# A minibinder for a DUF551 domain-containing protein

Target, a DUF551 domain-containing protein: MADWIKCSERMPFTINDVEVFESVEVLVTDGKRVTVTDCNAGIRPASSNDFWCAFSEYGAMYPKVITHWQPLPEPPQE

Starting minibinder: MRRLYRRFSRLMRLRKRVARRSRSPRAQELAQAILALAQEFIALFFAGGEGPEAGFEALESSPAAQREARRLYRRMSRLMRELEAEA

Structure prediction before any mutation:
């Protein structure tokens, strides 16, 4: 089972993981609720090495509020 | 605009999955064309911030930028349908 990862220690992407834009769905929590959101990352188009990585606001959580994330589990096999 | 950005994120995940499966030069060209439009799309969300979070407020007060974002998304969506047909 995946453990929760502190956003302060590691985000789902680093600068080495992206070229233009990358996205992954992850579980996130603020310590009270768990929800699914996108984590997106990229390099700013007009600038070299301007790496960014952020959670989408859909699902009502900002990085300041979200403390931990983990990968989504695989679906059950039928 | 947040909903559009979320749809864009899903489109980019789908692009990566479909492009991985196809060996067609046409599919690779389509995947690259989508990526080029994605650069333009993301640029609309970088209104003075380190990431798209800061850009949502600025974009919400610019009808012209909103129209352009939707236009780019429609173009990417059309290319994505073509890419899926190639795979």
């Amino acid at each position: 089972m995946a453990d929760w990862i502190k956003c302060s220690e590691r985000m789902p992407f680093t600068i080495n993981d992206v070229e233009v834009f990358e996205s992954v769905e992850v579980l996130v929590t603020d310590g009270k609720r768990v929800t699914v959101t996108d984590c997106n990352a990229g390099i700013r188009p007009a600038s070299s090495n301007d790496f960014w990585c952020a959670f989408s606001e859909y699902g009502a959580m900002y990085p300041k509020v979200i403390t931990h994330w983990q990968p989504l589990p695989e679906p059950p096999q039928e | 605009m947040r909903r559009l950005y979320r749809r864009f994120s899903r489109l980019m995940r789908l692009r990566k999955r479909v492009a991985r499966r196809s060996r067609s030069p046409r599919a690779q060209e389509l995947a690259q064309a989508i990526l080029a439009l994605a650069q333009e799309f993301i640029a609309l969300f970088f209104a003075g911030g380190e990431g798209p979070e800061a850009g949502f407020e600025a974009l919400e007060s610019s009808p012209a930028a909103q129209r352009e974002a939707r236009r780019l998304y429609r173009r990417m969506s059309r290319l994505m349908r073509e890419l899926e047909a190639e795979a």

All structures and changes in binding described here were predicted by computation, and none was confirmed by measurement.

## The binder's loop and the target's W52

G51A versus the parent, meaning the best design so far and here the starting one, was a predicted tie. G51, in the loop between binder helices 2 and 3, had no steady contact with the target. The added methyl only grazed the target's W52 and A54, probably too lightly to matter, and the glycine stayed.

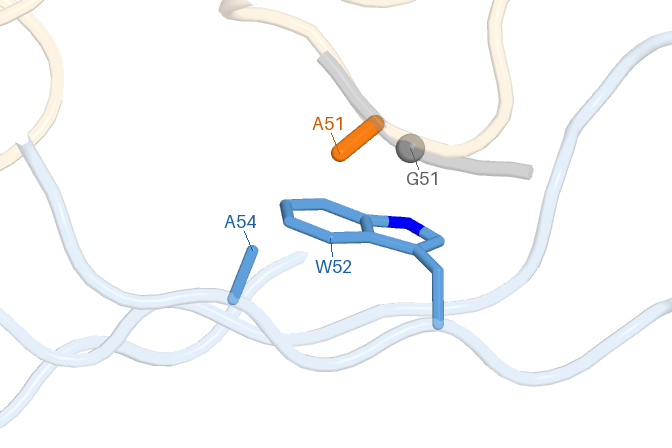
G51A beside target W52 and A54, with the old side chain in gray, the new one in orange and target residues in blue. The close-ups each come from a single predicted structure, whose polar contacts are dashed; a bond that most other predictions lack is treated as absent in the text.

## Helix 1 and the target's strands

With S9L, binding was expected to fall far below the parent's. S9, on helix 1, had packed against the target's F21 and hydrogen-bonded to its N40. Leucine is larger and cannot make that bond, and either difference might explain why the model could not place the variant with confidence.

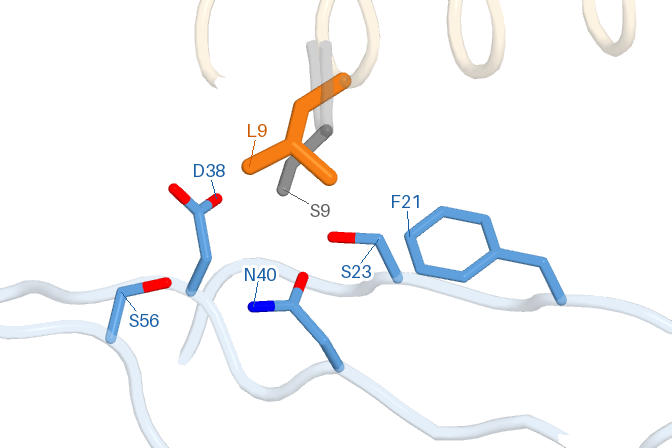
S9L with target F21, S23, D38, N40 and S56.

The R13L variant was likely to bind much less avidly than the parent. One turn along from S9, R13 had lain across the target's S23, V24 and E25, hydrogen-bonding to S23 and forming a salt bridge with D38. Leucine offers neither polar interaction to this acidic patch, and no reliable complex emerged.

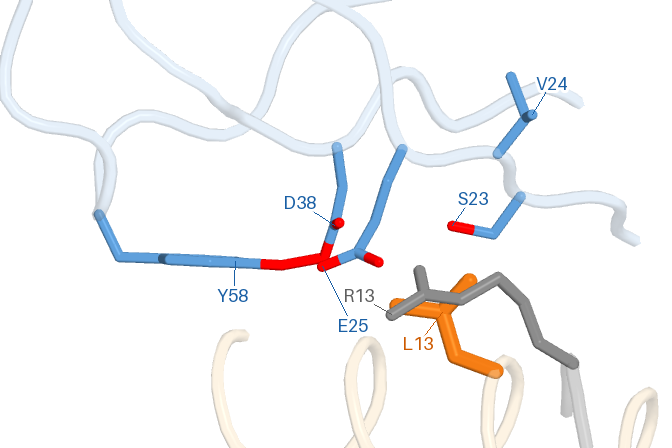
R13L with target S23, V24, E25, D38 and Y58.

## Helices 1 and 2 along the target's surface

Taking on F8S+F46L+E50V brought a predicted loss of binding. On helix 1, serine kept only a trace of F8's packing against the target's F21. On helix 2, L46 still met the target's R44 and W52 and made a backbone hydrogen bond to R44, but lost P45. In the loop, V50 reached W52 where glutamate had made no steady contact.

Elsewhere, binder R6 exchanged the target's Y58 for a salt bridge to E57, while binder Y5 and S9 picked up target S56 and D38, respectively. Losing two aromatic rings may have outweighed these gains, though no single mutation could be blamed.

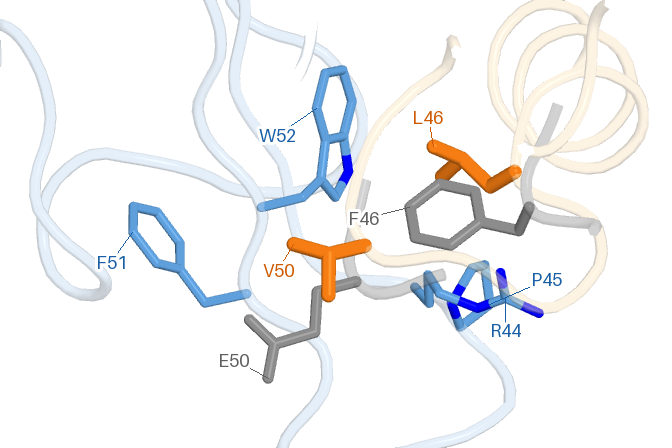
F46L and E50V with target R44, P45, F51 and W52.

For R13V against the parent, the predicted advantage lay with the parent. The short valine packed only on the target's S23, giving up the hydrogen bond, the D38 salt bridge and the reach to V24 and E25. The contacts did not explain why it cost less than leucine.

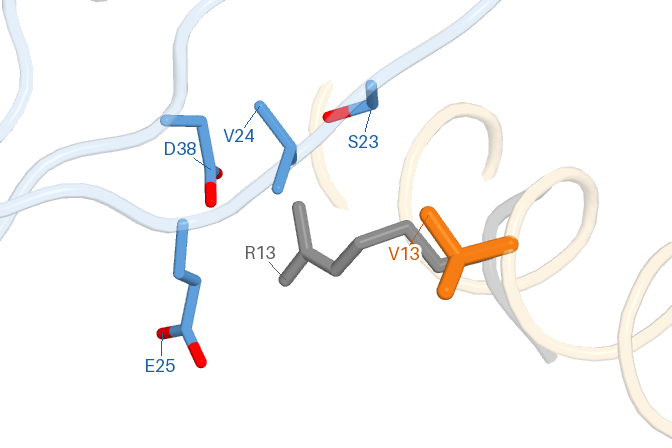
R13V with target S23, V24, E25 and D38.

With F46Y, binding was expected to increase over the parent's. The ring kept its packing on the target's R44, P45 and W52, and the residue now also hydrogen-bonded to W52. Nearby, binder G49 gained a backbone hydrogen bond to R44, and binder E53 bonded to the target's S56, although it also came close to the like-charged E57. Tyrosine seemed to suit this site by adding a polar partner without sacrificing the ring. This design became the parent.

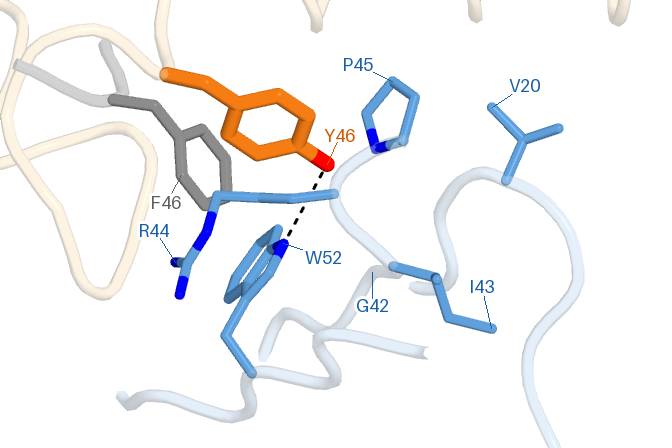
F46Y with target V20, G42, I43, R44, P45 and W52.

The Y5F+S9F+G51N variant was likely to bind far less avidly than its parent, and its position on the target was uncertain. Binder Y5 and S9 had both packed on the target's F21 and hydrogen-bonded to N40, while G51 had merely brushed W52. Removing both hydroxyls and putting a ring in the serine's place was a plausible cause, consistent with S9L, but the mutations were not separated.

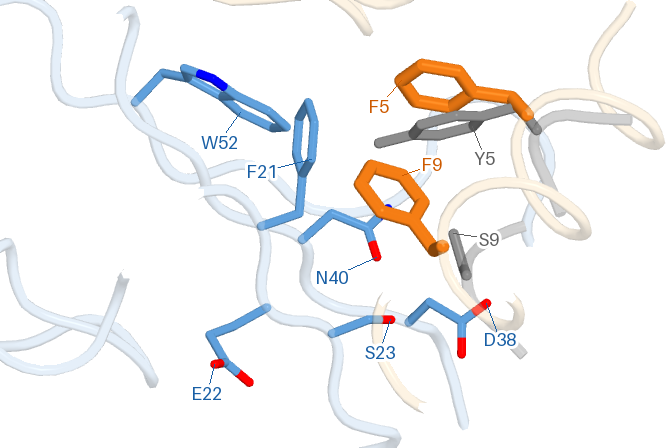
S9F and Y5F with target F21, E22, S23, D38, N40 and W52.

Adopting R6W+S9N+G51D meant weaker predicted binding. On helix 1, W6 kept the arginine's packing on the target's Y58 and added hydrogen bonds to S56 and the E57 backbone, which binder R2 now bonded to as well. In the loop, D51 packed on the target's W52 and A54.

However, N9 bonded to the target's D38 in place of N40 and left F21, as did binder Y5. The new contacts may have been poor compensation for loosening the hold around F21 and N40.

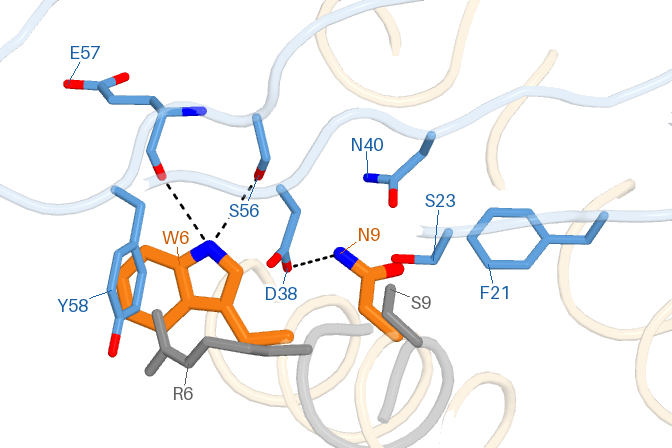
S9N and R6W with target F21, S23, D38, N40, S56, E57 and Y58.

R13Y against the parent gave a large predicted advantage to the parent. Tyrosine can donate a hydrogen bond, but its rigid, neutral ring cannot reproduce arginine's salt bridge to the target's D38. With no dependable model of the complex, the cost of its shape could not be told from that of the missing charge.

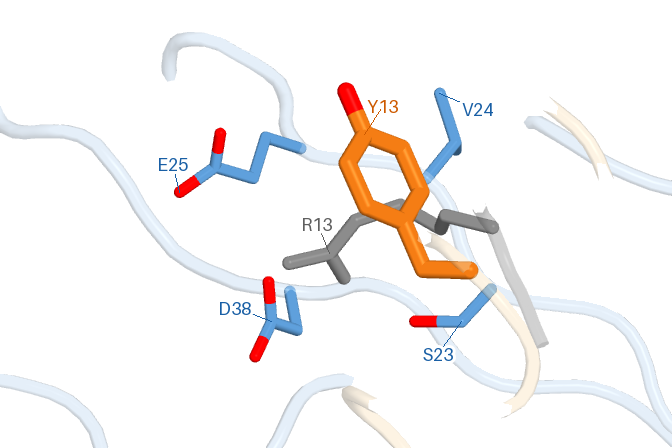
R13Y with target S23, V24, E25 and D38.

## Around the target's F21, D38 and W52

With M12Q+I42L+G51N, binding was expected to rise above the parent's. Q12 on helix 1 and L42 on helix 2 both packed on the target's F21, as their predecessors had. N51 rested against the target's W52, which glycine had hardly reached, and binder Y46 gained a backbone hydrogen bond to the target's R44. A better-seated loop or a subtly better fit around F21 could have been responsible, but no mutation could be credited alone. All three were carried forward in the new parent.

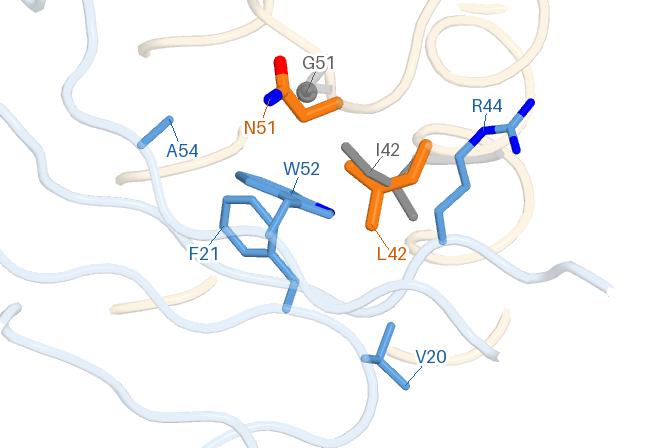
I42L and G51N with target V20, F21, R44, W52 and A54.

The R13N variant was likely to bind much more weakly than this parent. Asparagine packed on the target's S23 and hydrogen-bonded to its backbone, but lost V24 and the D38 salt bridge. Binder R15 gained a bond to the target's F21 backbone and a salt bridge with E22, without rescuing the design. Polarity alone seemed insufficient at position 13.

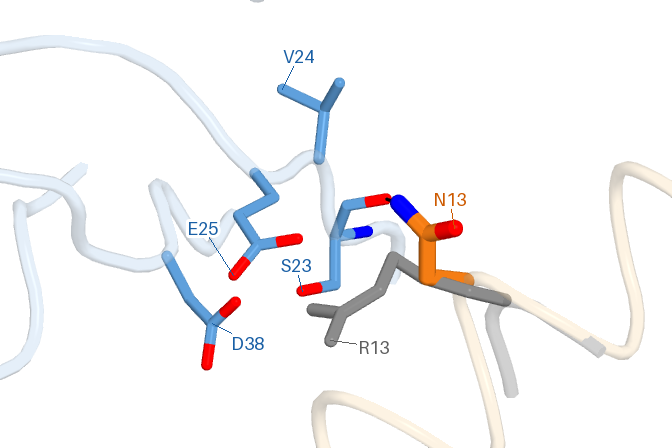
R13N with target S23, V24, E25 and D38.

Introducing Y5F+Y46F+N51D caused a large predicted loss of binding. F5 stayed on the target's F21 but lost the hydrogen bond to N40. F46 kept its packing on the target's R44 and P45 but lost its hydrogen bonds and all contact with W52. D51 also left W52 and only skimmed R44.

Binder E50 gained a backbone bond to R44, while the R2 salt bridge to target E57 and the E53 bond to target S56 disappeared. The result fitted a role for both tyrosine hydroxyls, without isolating either.

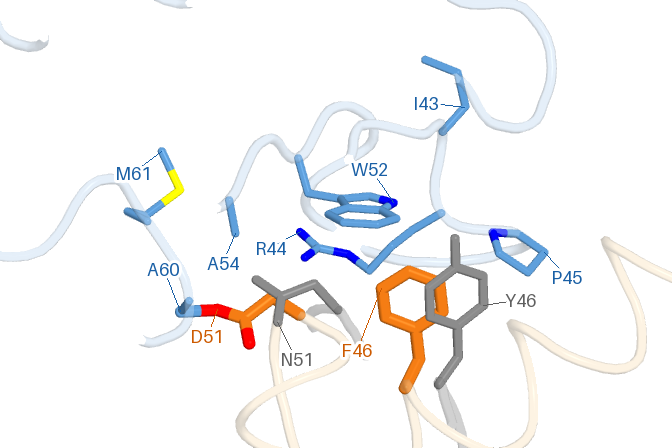
Y46F and N51D with target I43, R44, P45, W52, A54, A60 and M61.

L42Y versus the parent came out heavily in the parent's favor in the prediction. L42 had packed against the target's F21, alongside the helix 1 residues surrounding that ring. A tyrosine may have been too bulky for this shared space, though the variant gave no trustworthy complex in which to check.

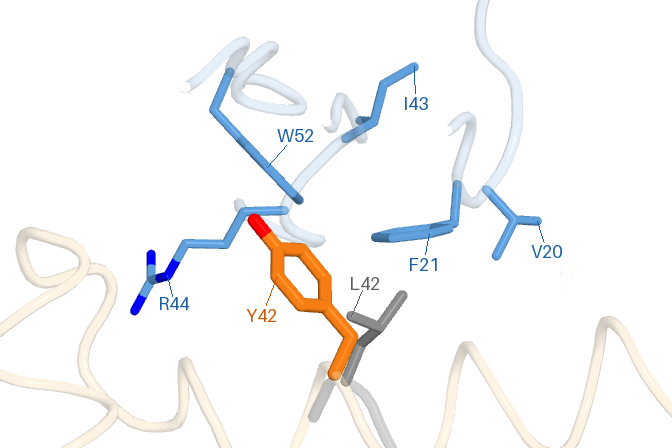
L42Y, with the variant laid onto the parent's pose, beside target V20, F21, I43, R44 and W52.

With R6I+R13F+E53L, binding was expected to drop far below the parent's. I6 preserved the packing on the target's Y58. F13 still covered the target's S23 and V24, but without the hydrogen bond or the D38 salt bridge. On helix 3, L53 gave up the glutamate's bond to target S56 and made only glancing contact with A54 and F55. Hydrophobic contact apparently could not replace the polar interactions, in line with the single substitutions of R13.

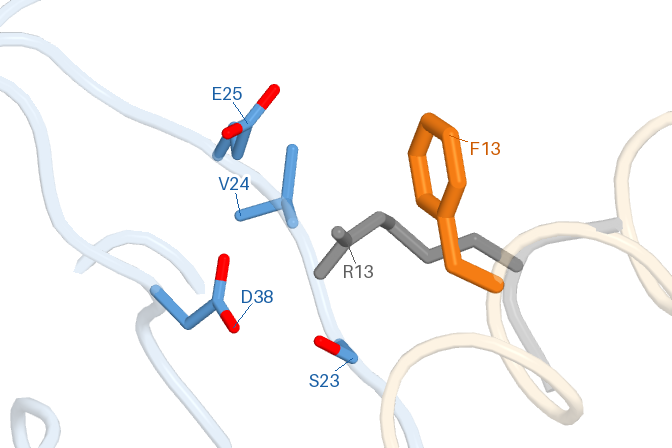
R13F with target S23, V24, E25 and D38.

## Helix 2, the loop and their neighbors

The Y46E variant was likely to bind far less avidly than the parent. Glutamate packed on the target's R44 and P45 and formed a salt bridge with R44, but lost W52 and the backbone hydrogen bond. On helix 1, Y5 came away from the target's F21, and both Y5 and S9 lost their bonds to N40. This suggested that the ring at 46 helped position the whole binder, something a complementary charge did not do.

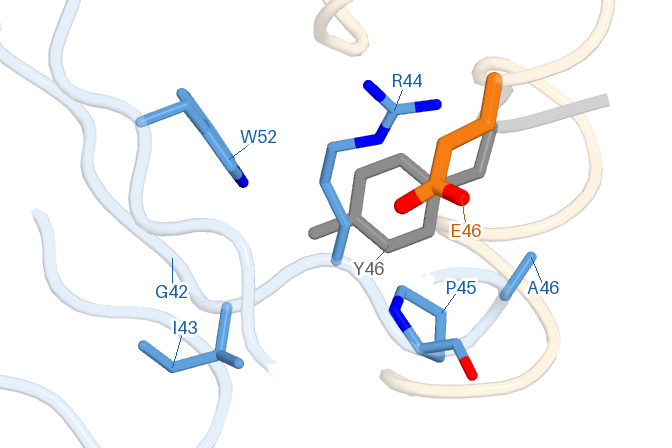
Y46E with target G42, I43, R44, P45, A46 and W52.

Taking on R15D+N51T+P52A led to a large predicted loss of binding, with no well-defined placement on the target. Binder N51 and P52 had both packed on the target's W52, while R15 on helix 1 had only grazed F21. Replacing the proline may have loosened the start of helix 3, and the aspartate may have been unwelcome near an acidic surface, but both explanations remained conjecture.

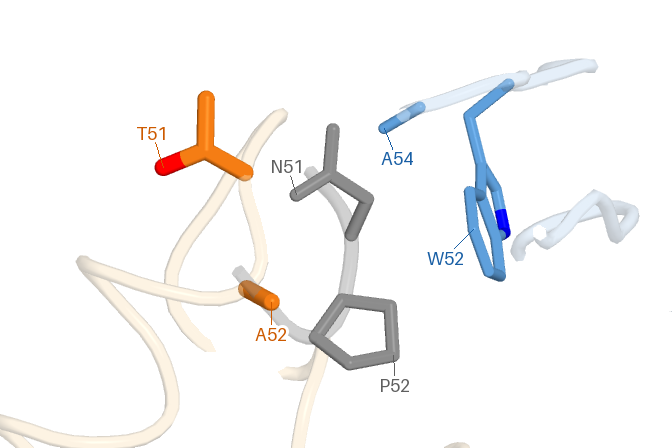
N51T and P52A, with the variant laid onto the parent's pose, beside target W52 and A54.

For L42R+Y46W+E50Y against the parent, the predicted advantage went to the parent by a wide margin. The mutations put a charge where leucine had met the target's F21, enlarged the ring that had fitted against R44, P45 and W52, and added an aromatic at a loop position only lightly touching R44 and W52. Crowding or a buried charge were reasonable suspects, but the modelled complex was too uncertain to tell.

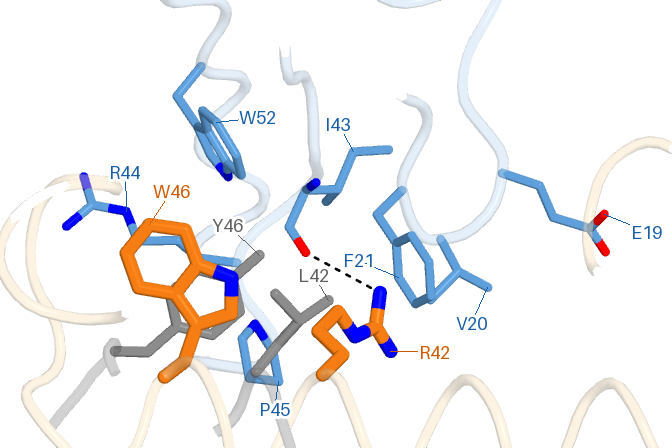
Y46W and L42R with target E19, V20, F21, I43, R44, P45 and W52.

With R13K+Q39E+E50D, binding was expected to decrease relative to the parent. Lysine retained the packing on the target's S23 and V24 and the D38 salt bridge, but not the hydrogen bond to S23. On helix 2, E39 only brushed the target's V20 and P45, whereas glutamine had packed on V20. D50 stayed as peripheral as the glutamate had been. Charge alone may not have been enough at position 13, although the weaker V20 contact could also account for the loss.

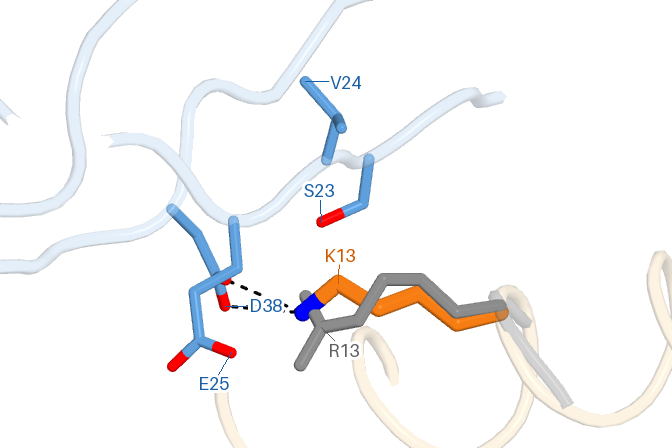
R13K with target S23, V24, E25 and D38.

The L42A variant was likely to bind much less avidly than the parent, and could not be confidently positioned. Alanine was presumably too short to pack on the target's F21 as leucine had, and may also have left a gap between the binder's helices. Together with L42Y, this pointed to a narrow size preference.

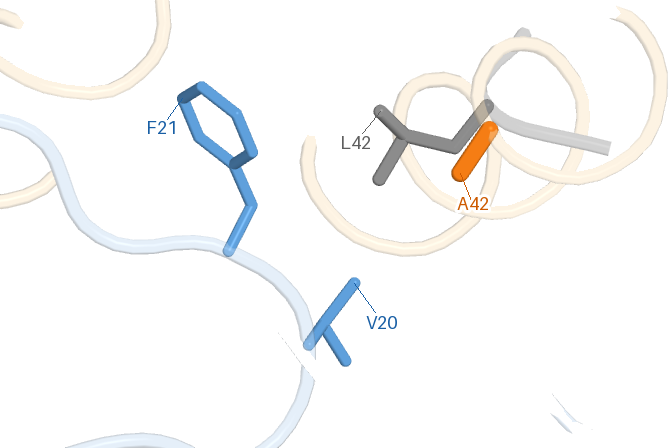
L42A, with the variant laid onto the parent's pose, beside target V20 and F21.

## The whole interface

The best design carried M12Q+I42L+F46Y+G51N. It was predicted to bind far better than the starting design, with a confidently modelled interface.

Final sequence: MRRLYRRFSRLQRLRKRVARRSRSPRAQELAQAILALAQEFLALFYAGGENPEAGFEALESSPAAQREARRLYRRMSRLMRELEAEA

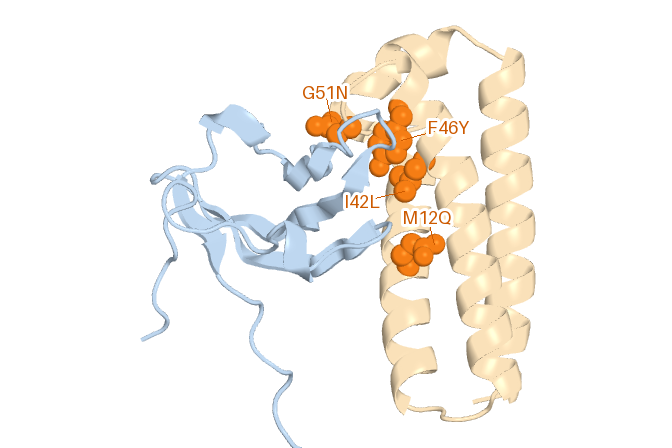
The whole final complex, with the target in pale blue, the binder in pale orange and the side chains that differ from the start as orange spheres.

The predictions favored a binder that surrounded the target's F21, here with Y5, F8, S9, Q12 and L42. Position 42 did best with a medium-sized aliphatic side chain, leucine or the original isoleucine, and poorly with alanine or tyrosine. Tyrosine at 5 and a small serine at 9 supplied hydrogen bonds to the target's N40, and every design that replaced either was predicted to bind less well.

At the target's S23, V24 and D38, the predictions favored arginine at binder position 13, which combined reach, hydrogen bonding and positive charge. At the target's R44, P45 and W52, they favored tyrosine at 46, with N51 and P52 also resting on W52. Around the edges, binder R2 and K16 paired with target E57 and E22, R6 lay on Y58, L35 and Q39 covered V20, and E53 bonded to S56, though none of these was tested alone.

The changes to avoid, on these predictions, were larger side chains at 9, neutral ones at 13, much larger or smaller ones at 42, and loss of the ring at 46. New peripheral contacts and salt bridges did not make up for disturbing those central positions.